Binder designs for a PucR family transcriptional regulator

The target was a PucR family transcriptional regulator from Solirubrobacter, possibly a single domain of it.

Target sequence: MTASLTPALALEFITALSADIRAGIVLGAGGEHLAGPAALAEAARALPDAPHLEGGTARGAVFAARDERHTIVVVTGPFALPRVTRLDLETALSALGGQTSPTGPPQRLDDPLVSAVLRAV

Starting binder sequence: SLSPEELERAVDRALRWIKRQIREGRIDARQIELAMAFFAARDVGPEEQEEFRRELLAEFEAAQ

This is the structural model for those sequences.
């Protein structure tokens, strides 16, 4: 009996609340695909193992957040507000039952990693 | 960054979407509290958050 969202519903919430989120995926602790387009799974699994990731190109941006149980990766337009997007991802992790809040500045994604995620959608 | 008008529209759209999920039985009363956390990032103040909470709970009660 836990007050949590399912991975699919958490993605729907952040997508509904943001005009800028175009797609997203939730992975489990071992990289298991839990929700979102399966096409994103390989690119999402290839991202660095860090609590927060972000990067962008003229075509769009990629944000990711990870705790001990889940990884959430989202694709946005190029002008998404980074602070709002990070808070949404942290909130979604907490809603999935996460206990640890990732801290510190985000690790920047190199353009090839951003492009690989953008191509998968 | 979004203008105050753009943030207000985003909040209104999200609120209607959440109410629809409640009417369709996809979220319950406990999950309303989880959904409320998403409004703070969009500058929804505590008083307005409480009003939204009351509206969402009323929607849940009406859907029973």
């Amino acid at each position: 009996m836990t007050a949590s969202l399912t991975p699919a519903l958490a993605l729907e919430f952040i997508t509904a609340l943001s005009a800028d989120i175009r797609a997203g995926i939730v992975l489990g602790a071992g990289g298991e695909h839990l929700a979102g387009p399966a096409a994103l799974a390989e690119a999402a699994r290839a991202l660095p193992d860090a609590p927060h990731l972000e990067g962008g190109t003229a075509r769009g941006a990629v944000f990711a957040a990870r705790d001990e149980r889940h990884t959430i990766v989202v694709v946005t337009g190029p002008f998404a507000l980074p602070r709002v997007t990070r808070l949404d991802l942290e909130t979604a992790l907490s809603a999935l039952g996460g206990q640890t809040s990732p801290t510190g500045p985000p690790q920047r994604l190199d353009d090839p990693l951003v492009s690989a995620v953008l191509r998968a959608v | 960054s979004l203008s105050p008008e753009e943030l207000e529209r985003a909040v209104d759209r999200a609120l209607r979407w959440i109410k629809r999920q409640i009417r369709e039985g996809r979220i319950d009363a406990r999950q309303i509290e989880l959904a409320m956390a998403f409004f703070a990032a969009r500058d929804v103040g505590p008083e307005e958050q409480e009003e939204f909470r009351r509206e969402l709970l009323a929607e849940f009660e009406a859907a029973q």

Every structure and every statement about binding here came from computation, with no experimental measurement behind it.

We begin with Phe38→Tyr, in the binder's second helix. The phenylalanine had rested against the target's Phe13, Ile14, Leu17, Asp88 and Thr91. This design was a poorer predicted binder than the starting one, which remained the parent sequence. It could not be placed reliably on the target. Tyrosine adds only a hydroxyl, so this largely hydrophobic patch may have lacked room or a partner for it.

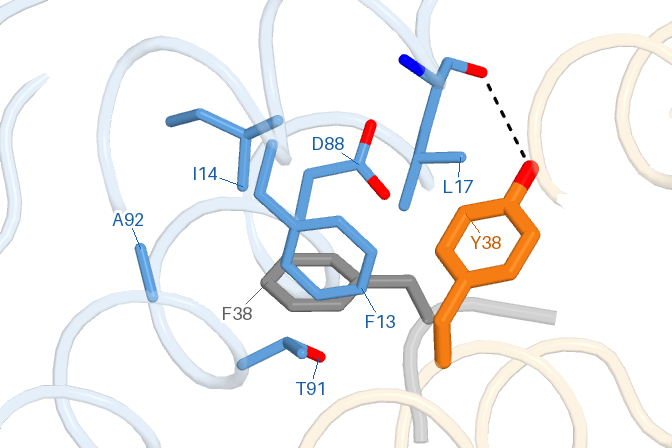
Phe38→Tyr beside target Phe13, Leu17 and Thr91, with the old side chain gray, the new one orange and target residues blue. Here and below, any dashes link polar atoms that lie close in one sampled model; the text goes by what most predictions agree on, which may be fewer bonds.

The second design was Ser1→Thr/Trp17→Ile/Arg30→Met/Phe38→Trp. On the target, Ser1 had grazed Leu81, Trp17 had covered Glu12, Phe13 and Ala16, Arg30 had met Ala3, and Phe38 had occupied the patch just described. The combination underperformed in silico. No convincing complex emerged, and either the loss of a broad ring at 17 or the extra bulk at 38 could have contributed.

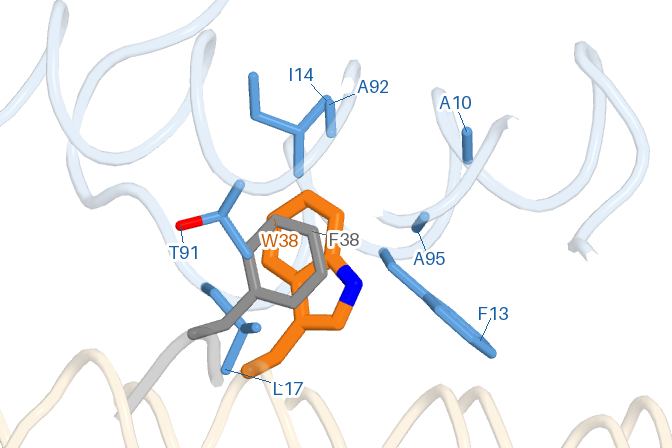
Phe38→Trp with target Phe13, Ile14, Leu17 and Thr91.

Next came Ala41→Lys, where the binder's second helix set a methyl group against the target's Leu87. The design was predicted to bind more weakly. Its placement was uncertain, but a long, charged side chain was plausibly a poor match for a close contact with leucine.

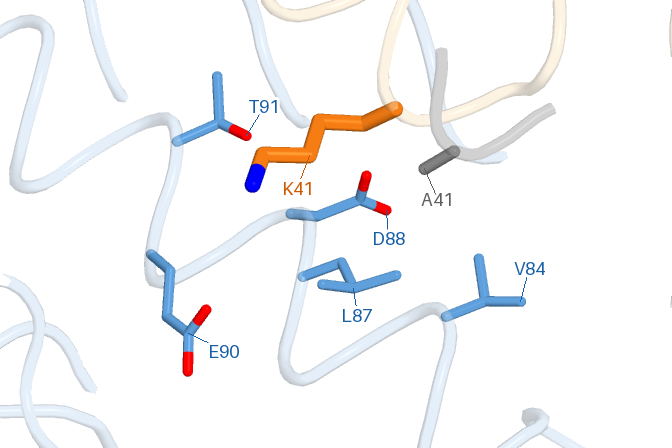
Ala41→Lys with target Val84, Leu87 and Asp88.

One residue along, Arg42→Val replaced a side chain with several jobs. The arginine had formed a salt bridge with the target's Asp88, leaned on its Leu17 and donated a hydrogen bond to that leucine's backbone. The result was inferior by the score. No dependable binding mode was found, probably because a short, nonpolar side chain can make neither polar interaction.

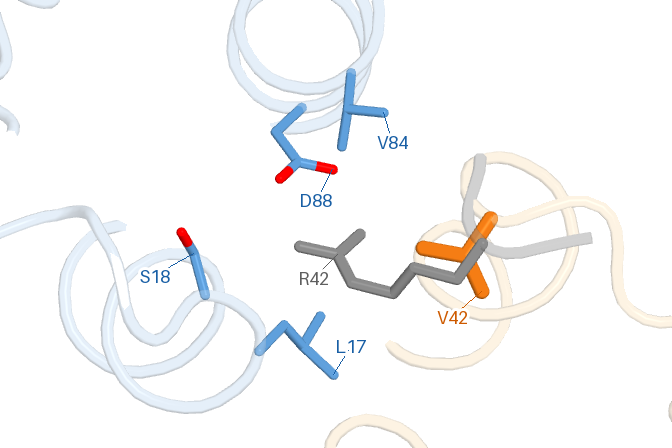
Arg42→Val, overlaid on the parent pose, with target Leu17 and Asp88.

The fifth design was Ile27→Met/Arg30→Phe/Ala35→Leu/Arg42→Asn. The binder's loop residue Ile27 had brushed target Leu9, while in the second helix Arg30 had contacted target Ala3, Ala35 had met Phe13, and Arg42 had linked Leu17 and Asp88. Predicted binding was weaker, and the model did not settle on an arrangement. Asparagine lacks arginine's reach and charge, which might have been enough to explain this, so we learned little about the other three substitutions.

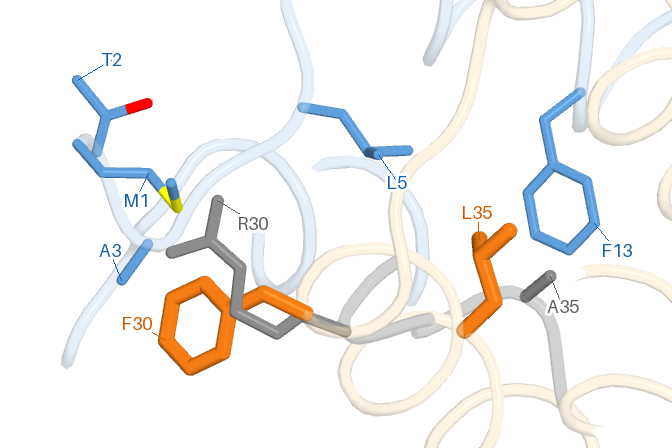
Arg30→Phe and Ala35→Leu with target Ala3, Leu5 and Phe13.

Then came Arg13→Lys/Ala35→Pro/Ala37→Leu/Ala41→Gly. Arg13, in the binder's first helix, had hydrogen-bonded to the backbone of target Ala16. The three alanines had faced the target's Phe13, Thr91 and Leu87 respectively, Ala37 only lightly. This was a poorer predicted binder, with no trustworthy complex to inspect. Proline interrupts helical hydrogen bonding and glycine adds flexibility, so the second helix may have suffered, although no substitution could be singled out.

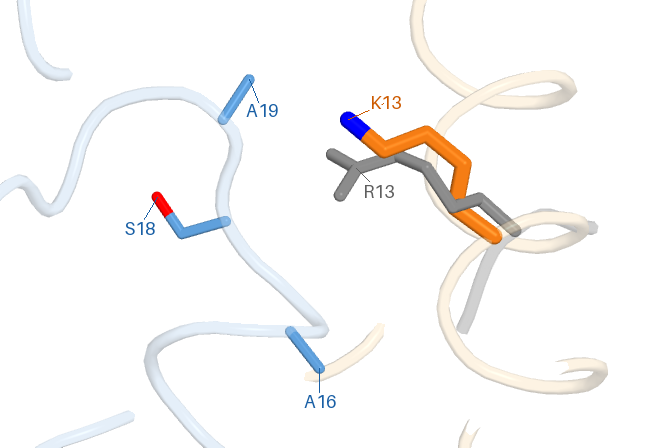
Arg13→Lys, overlaid on the parent pose, with target Ala16, Ser18 and Ala19.

The seventh design was Ala10→Val/Gln31→Met/Phe38→Asp/Phe39→Tyr. Ala10 had made no consistent contact, whereas Gln31 had hydrogen-bonded to the target's Ser4 backbone and lain against its Leu5. Phe38 had covered the patch around target Phe13, and Phe39 had skimmed target Leu17. The design was inferior by the score, and its position was unresolved. Methionine could not have kept the glutamine's hydrogen bond, and aspartate would have brought a negative charge near hydrophobic residues and the target's own Asp88.

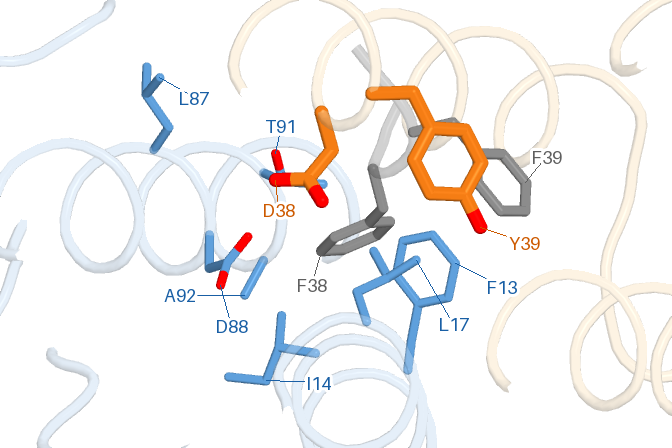
Phe38→Asp and Phe39→Tyr with target Phe13, Leu17 and Asp88.

Phe38→His changed only the ring lying among the target's Phe13, Ile14, Leu17, Asp88 and Thr91. It underperformed the parent sequence in silico, again without a reliable placement. Histidine is smaller than phenylalanine, so bulk alone was an unlikely explanation. Together with the tyrosine result, this suggested that the patch tolerated polar side chains poorly.

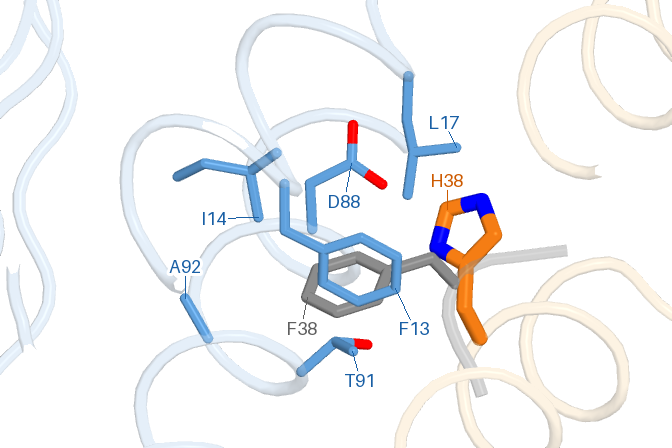
Phe38→His with target Phe13, Ile14, Leu17 and Asp88.

The ninth design was Trp17→Lys/Arg30→Ile/Ala37→Asn/Phe39→Tyr. The binder's Trp17 had spanned target Glu12, Phe13 and Ala16, and Arg30 had met Ala3, while Ala37 and Phe39 had only brushed the target's Thr91 and Leu17. The design was predicted to bind more weakly, and the starting binder was still the parent sequence. No clear binding geometry appeared. Lysine could in principle pair with the glutamate, but it offers none of tryptophan's flat surface, one possible cause among four.

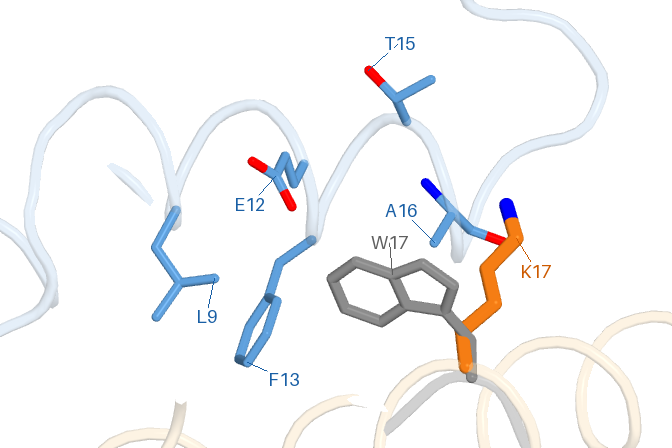
Trp17→Lys, overlaid on the parent pose, with target Glu12, Phe13 and Ala16.

The tenth design was Arg26→Lys/Arg30→Glu/Ala35→Leu/Phe38→Gly. Arg26, in the loop between the binder's helices, had lain against target Leu9 and formed a salt bridge with Glu12. Arg30 had met the target's Ala3, Ala35 its Phe13, and Phe38 the broad patch from Phe13 to Thr91. This was a far better predicted binder, and it became the parent sequence.

Leu35 now reached the target's Leu5 as well as Phe13. The other new residues made only faint contact: Lys26 with target Leu9, Glu30 with Ala3, and Gly38 with Phe13 and Thr91. Meanwhile, the binder's Arg13 gained a hydrogen bond to the target's Leu17 backbone and a contact with Ala19, and Trp17 gained a hydrogen bond to target Glu12. Perhaps removing the ring at 38 let the helices seat better while leucine supplied hydrophobic contact nearby. That would fit the poor showing of the large or polar replacements at 38, but none of these four substitutions was tested alone.

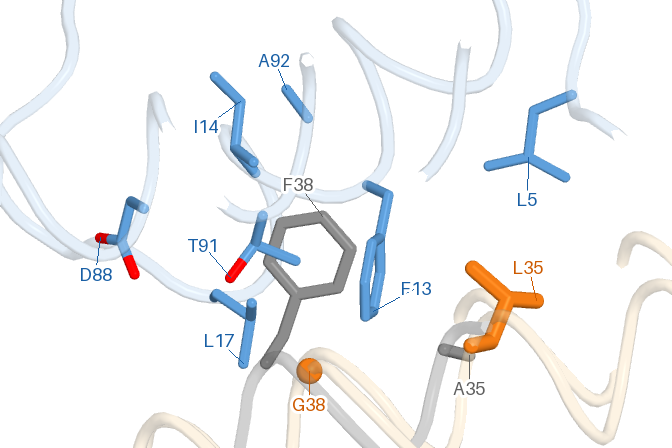
Phe38→Gly and Ala35→Leu with target Leu5, Phe13, Leu17 and Thr91.

From this parent sequence came Ser1→His, at the binder's N-terminus, where serine had just reached the target's Leu81. The design was inferior by the score. Histidine kept no consistent contact with the target, and so small a change in contacts did not really explain the result.

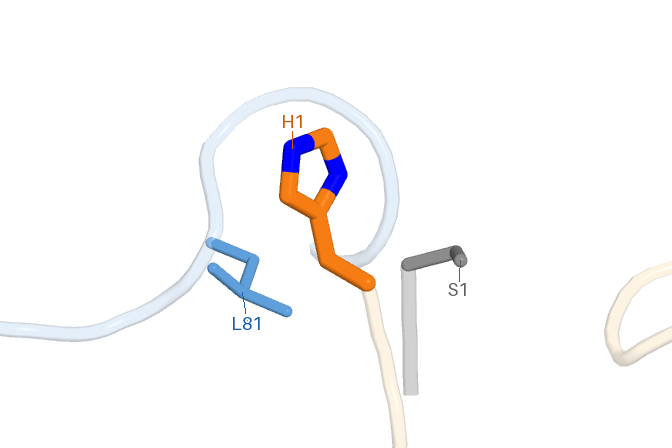
Ser1→His with target Leu81.

The twelfth design was Leu2→Glu/Ala10→Phe/Phe39→Glu/Arg42→Met. Leu2, in the binder's N-terminal loop, had rested on target Val84. Ala10 had lightly met the target's Ala16 and Leu17, Phe39 had skimmed that same leucine, and Arg42 had bonded to its backbone and to Asp88. Predicted binding was far weaker, and no credible complex formed. Methionine is long but cannot replace arginine's polar interactions, and two new negative charges near hydrophobic target residues may have added to the cost.

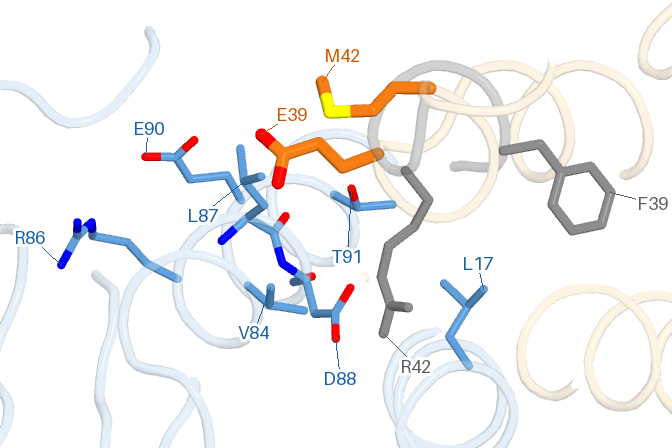
Arg42→Met and Phe39→Glu, overlaid on the parent pose, with target Leu17, Val84 and Asp88.

Next was Ala10→Phe/Ala14→Ser/Glu30→Gln/Arg42→Thr. In the binder's first helix, Ala10 had grazed target Ala16 and Leu17, and Ala14 had sat against Leu17. Glu30 had been at the edge of target Ala3, and Arg42 had held Leu17 and Asp88. The design underperformed by a wide margin in silico.

The binder shifted on the target. Phe10 now lay against target Leu87 and Gln30 against Ala3, while Ser14 and Thr42 only brushed the target's Phe13 and Leu87 respectively. The binder's Leu2 and Glu6 picked up target Arg83 and Val84, but Arg13 lost Ala19 and Trp17 lost its hydrogen bond to Glu12. The new contacts apparently could not make up for these losses and the missing salt bridge.

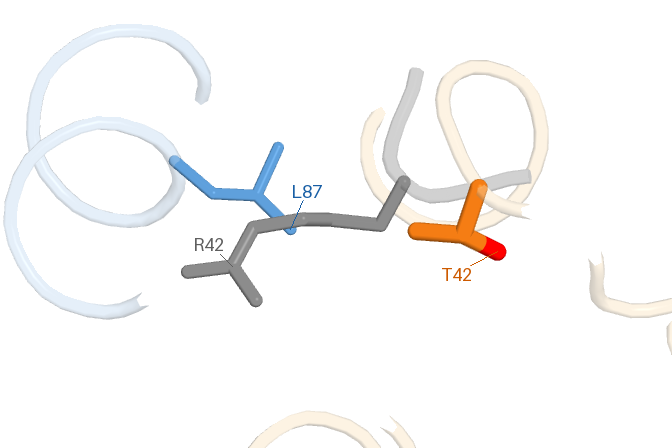
Arg42→Thr near target Leu87, with the parent binder overlaid on the new pose.

Arg13→Asn altered a binder residue that had hydrogen-bonded to the backbones of target Ala16 and Leu17 and lain against Ala19. It was a much poorer predicted binder. Asparagine kept only the bond to Ala16. Arginine's length and multiple donors probably let it engage more of this stretch, where a target helix gives way to a loop.

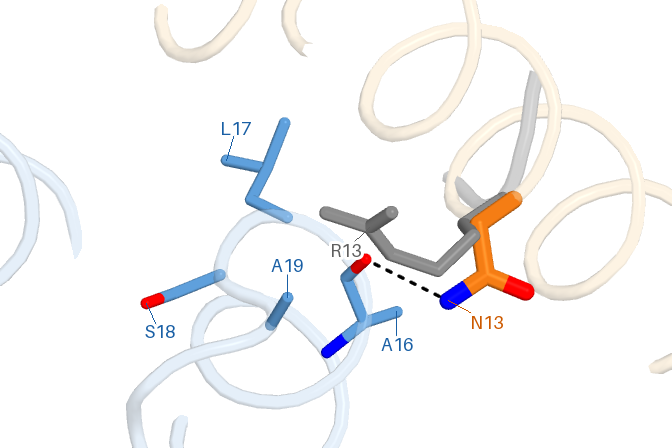
Arg13→Asn with target Ala16, Leu17 and Ala19.

Gln21→Trp came further along the binder's first helix, where glutamine had rested on the target's Leu9. The design was predicted to bind far more weakly, and it could not be positioned with any certainty. Although tryptophan often pairs well with leucine, its rigid rings may have been too large here, one turn from the binder's own Trp17.

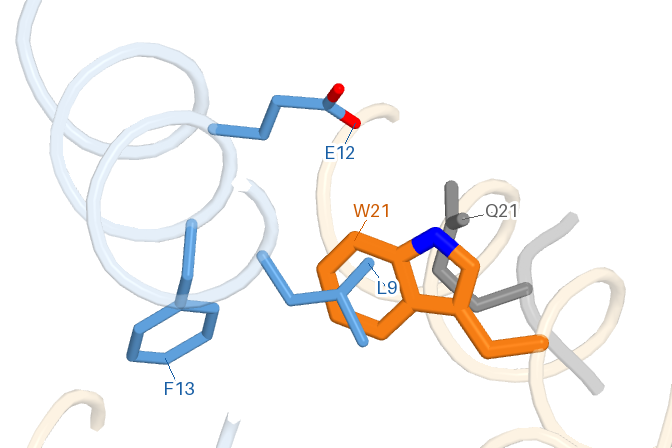
Gln21→Trp with target Leu9, Glu12 and Phe13.

Ala14→Tyr replaced the methyl group that the binder's first helix had held against target Leu17. The result was markedly inferior by the score. Tyrosine contacted the target's Phe13 and Thr91 instead, and the binder's Lys26 gained a salt bridge with target Glu12. However, Arg13 lost target Ala19, Trp17 lost its hydrogen bond to Glu12, and Leu35 lost Phe13. The ring seemed to have won its contacts by displacing more useful ones.

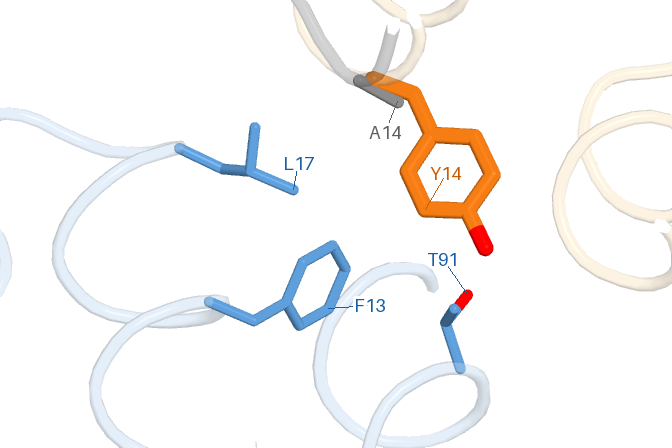
Ala14→Tyr near target Phe13, Leu17 and Thr91, with the parent binder overlaid on the new pose.

Leu2→Gln changed the residue in the binder's N-terminal loop that had rested on target Val84. This design outperformed the parent sequence in silico and replaced it. Glutamine made only glancing contact with the target's Leu81 and Val84, so the contacts did not account for the gain. A neutral polar side chain may simply have suited this peripheral position.

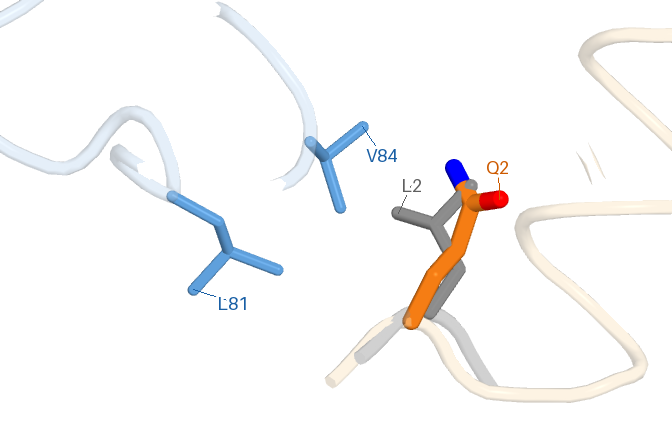
Leu2→Gln with target Leu81 and Val84.

That left Leu2→Gln/Arg26→Lys/Arg30→Glu/Ala35→Leu/Phe38→Gly as the best design overall, a far better predicted binder than the starting sequence and one with a confidently modelled interface.

Final binder sequence: SQSPEELERAVDRALRWIKRQIREGKIDAEQIELLMAGFAARDVGPEEQEEFRRELLAEFEAAQ

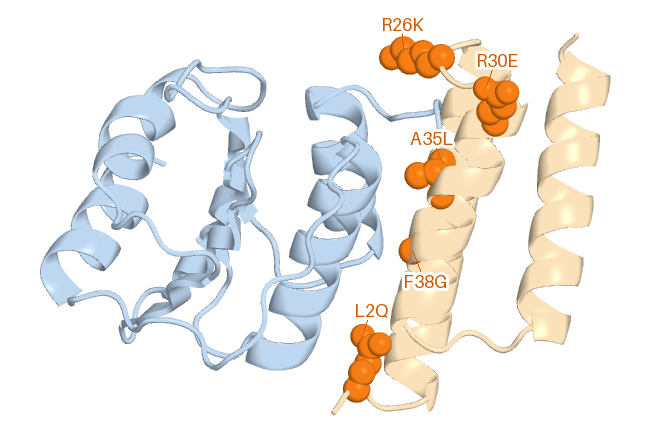
The final complex, with the target pale blue, the binder pale orange and side chains that differ from the start as orange spheres.

So what did this target want? The predictions favored a hydrophobic center with polar anchors around it. On the binder's first helix, Trp17 covered target Leu9, Glu12, Phe13 and Ala16 and hydrogen-bonded to Glu12, the small Ala10 and Ala14 fitted against target Leu17, and Gln21 lay on Leu9. On the second helix, Leu34 met target Ser4, Leu5 and Ala95, Leu35 met Leu5 and Phe13, and Phe39 met Leu17. Glycine at 38 was favored as part of the combination that brought in Leu35.

The best-supported anchors were two binder arginines, since replacing either alone weakened predicted binding. Arg13 bonded to the target's Ala16 and Leu17 backbones, while Arg42 bonded to the Leu17 backbone, paired with Asp88 and rested on Val84. The binder's Gln31 added a hydrogen bond to the target's Ser4 backbone, and at the periphery the predictions preferred glutamine to leucine at position 2.

They disfavored shortening or neutralizing those arginines, large aromatic rings at binder positions 14 and 21, polar rings at 38, lysine at 41 and histidine at 1. Overall, they favored side chains small enough to leave the polar anchors well seated over those that simply touched more of the target.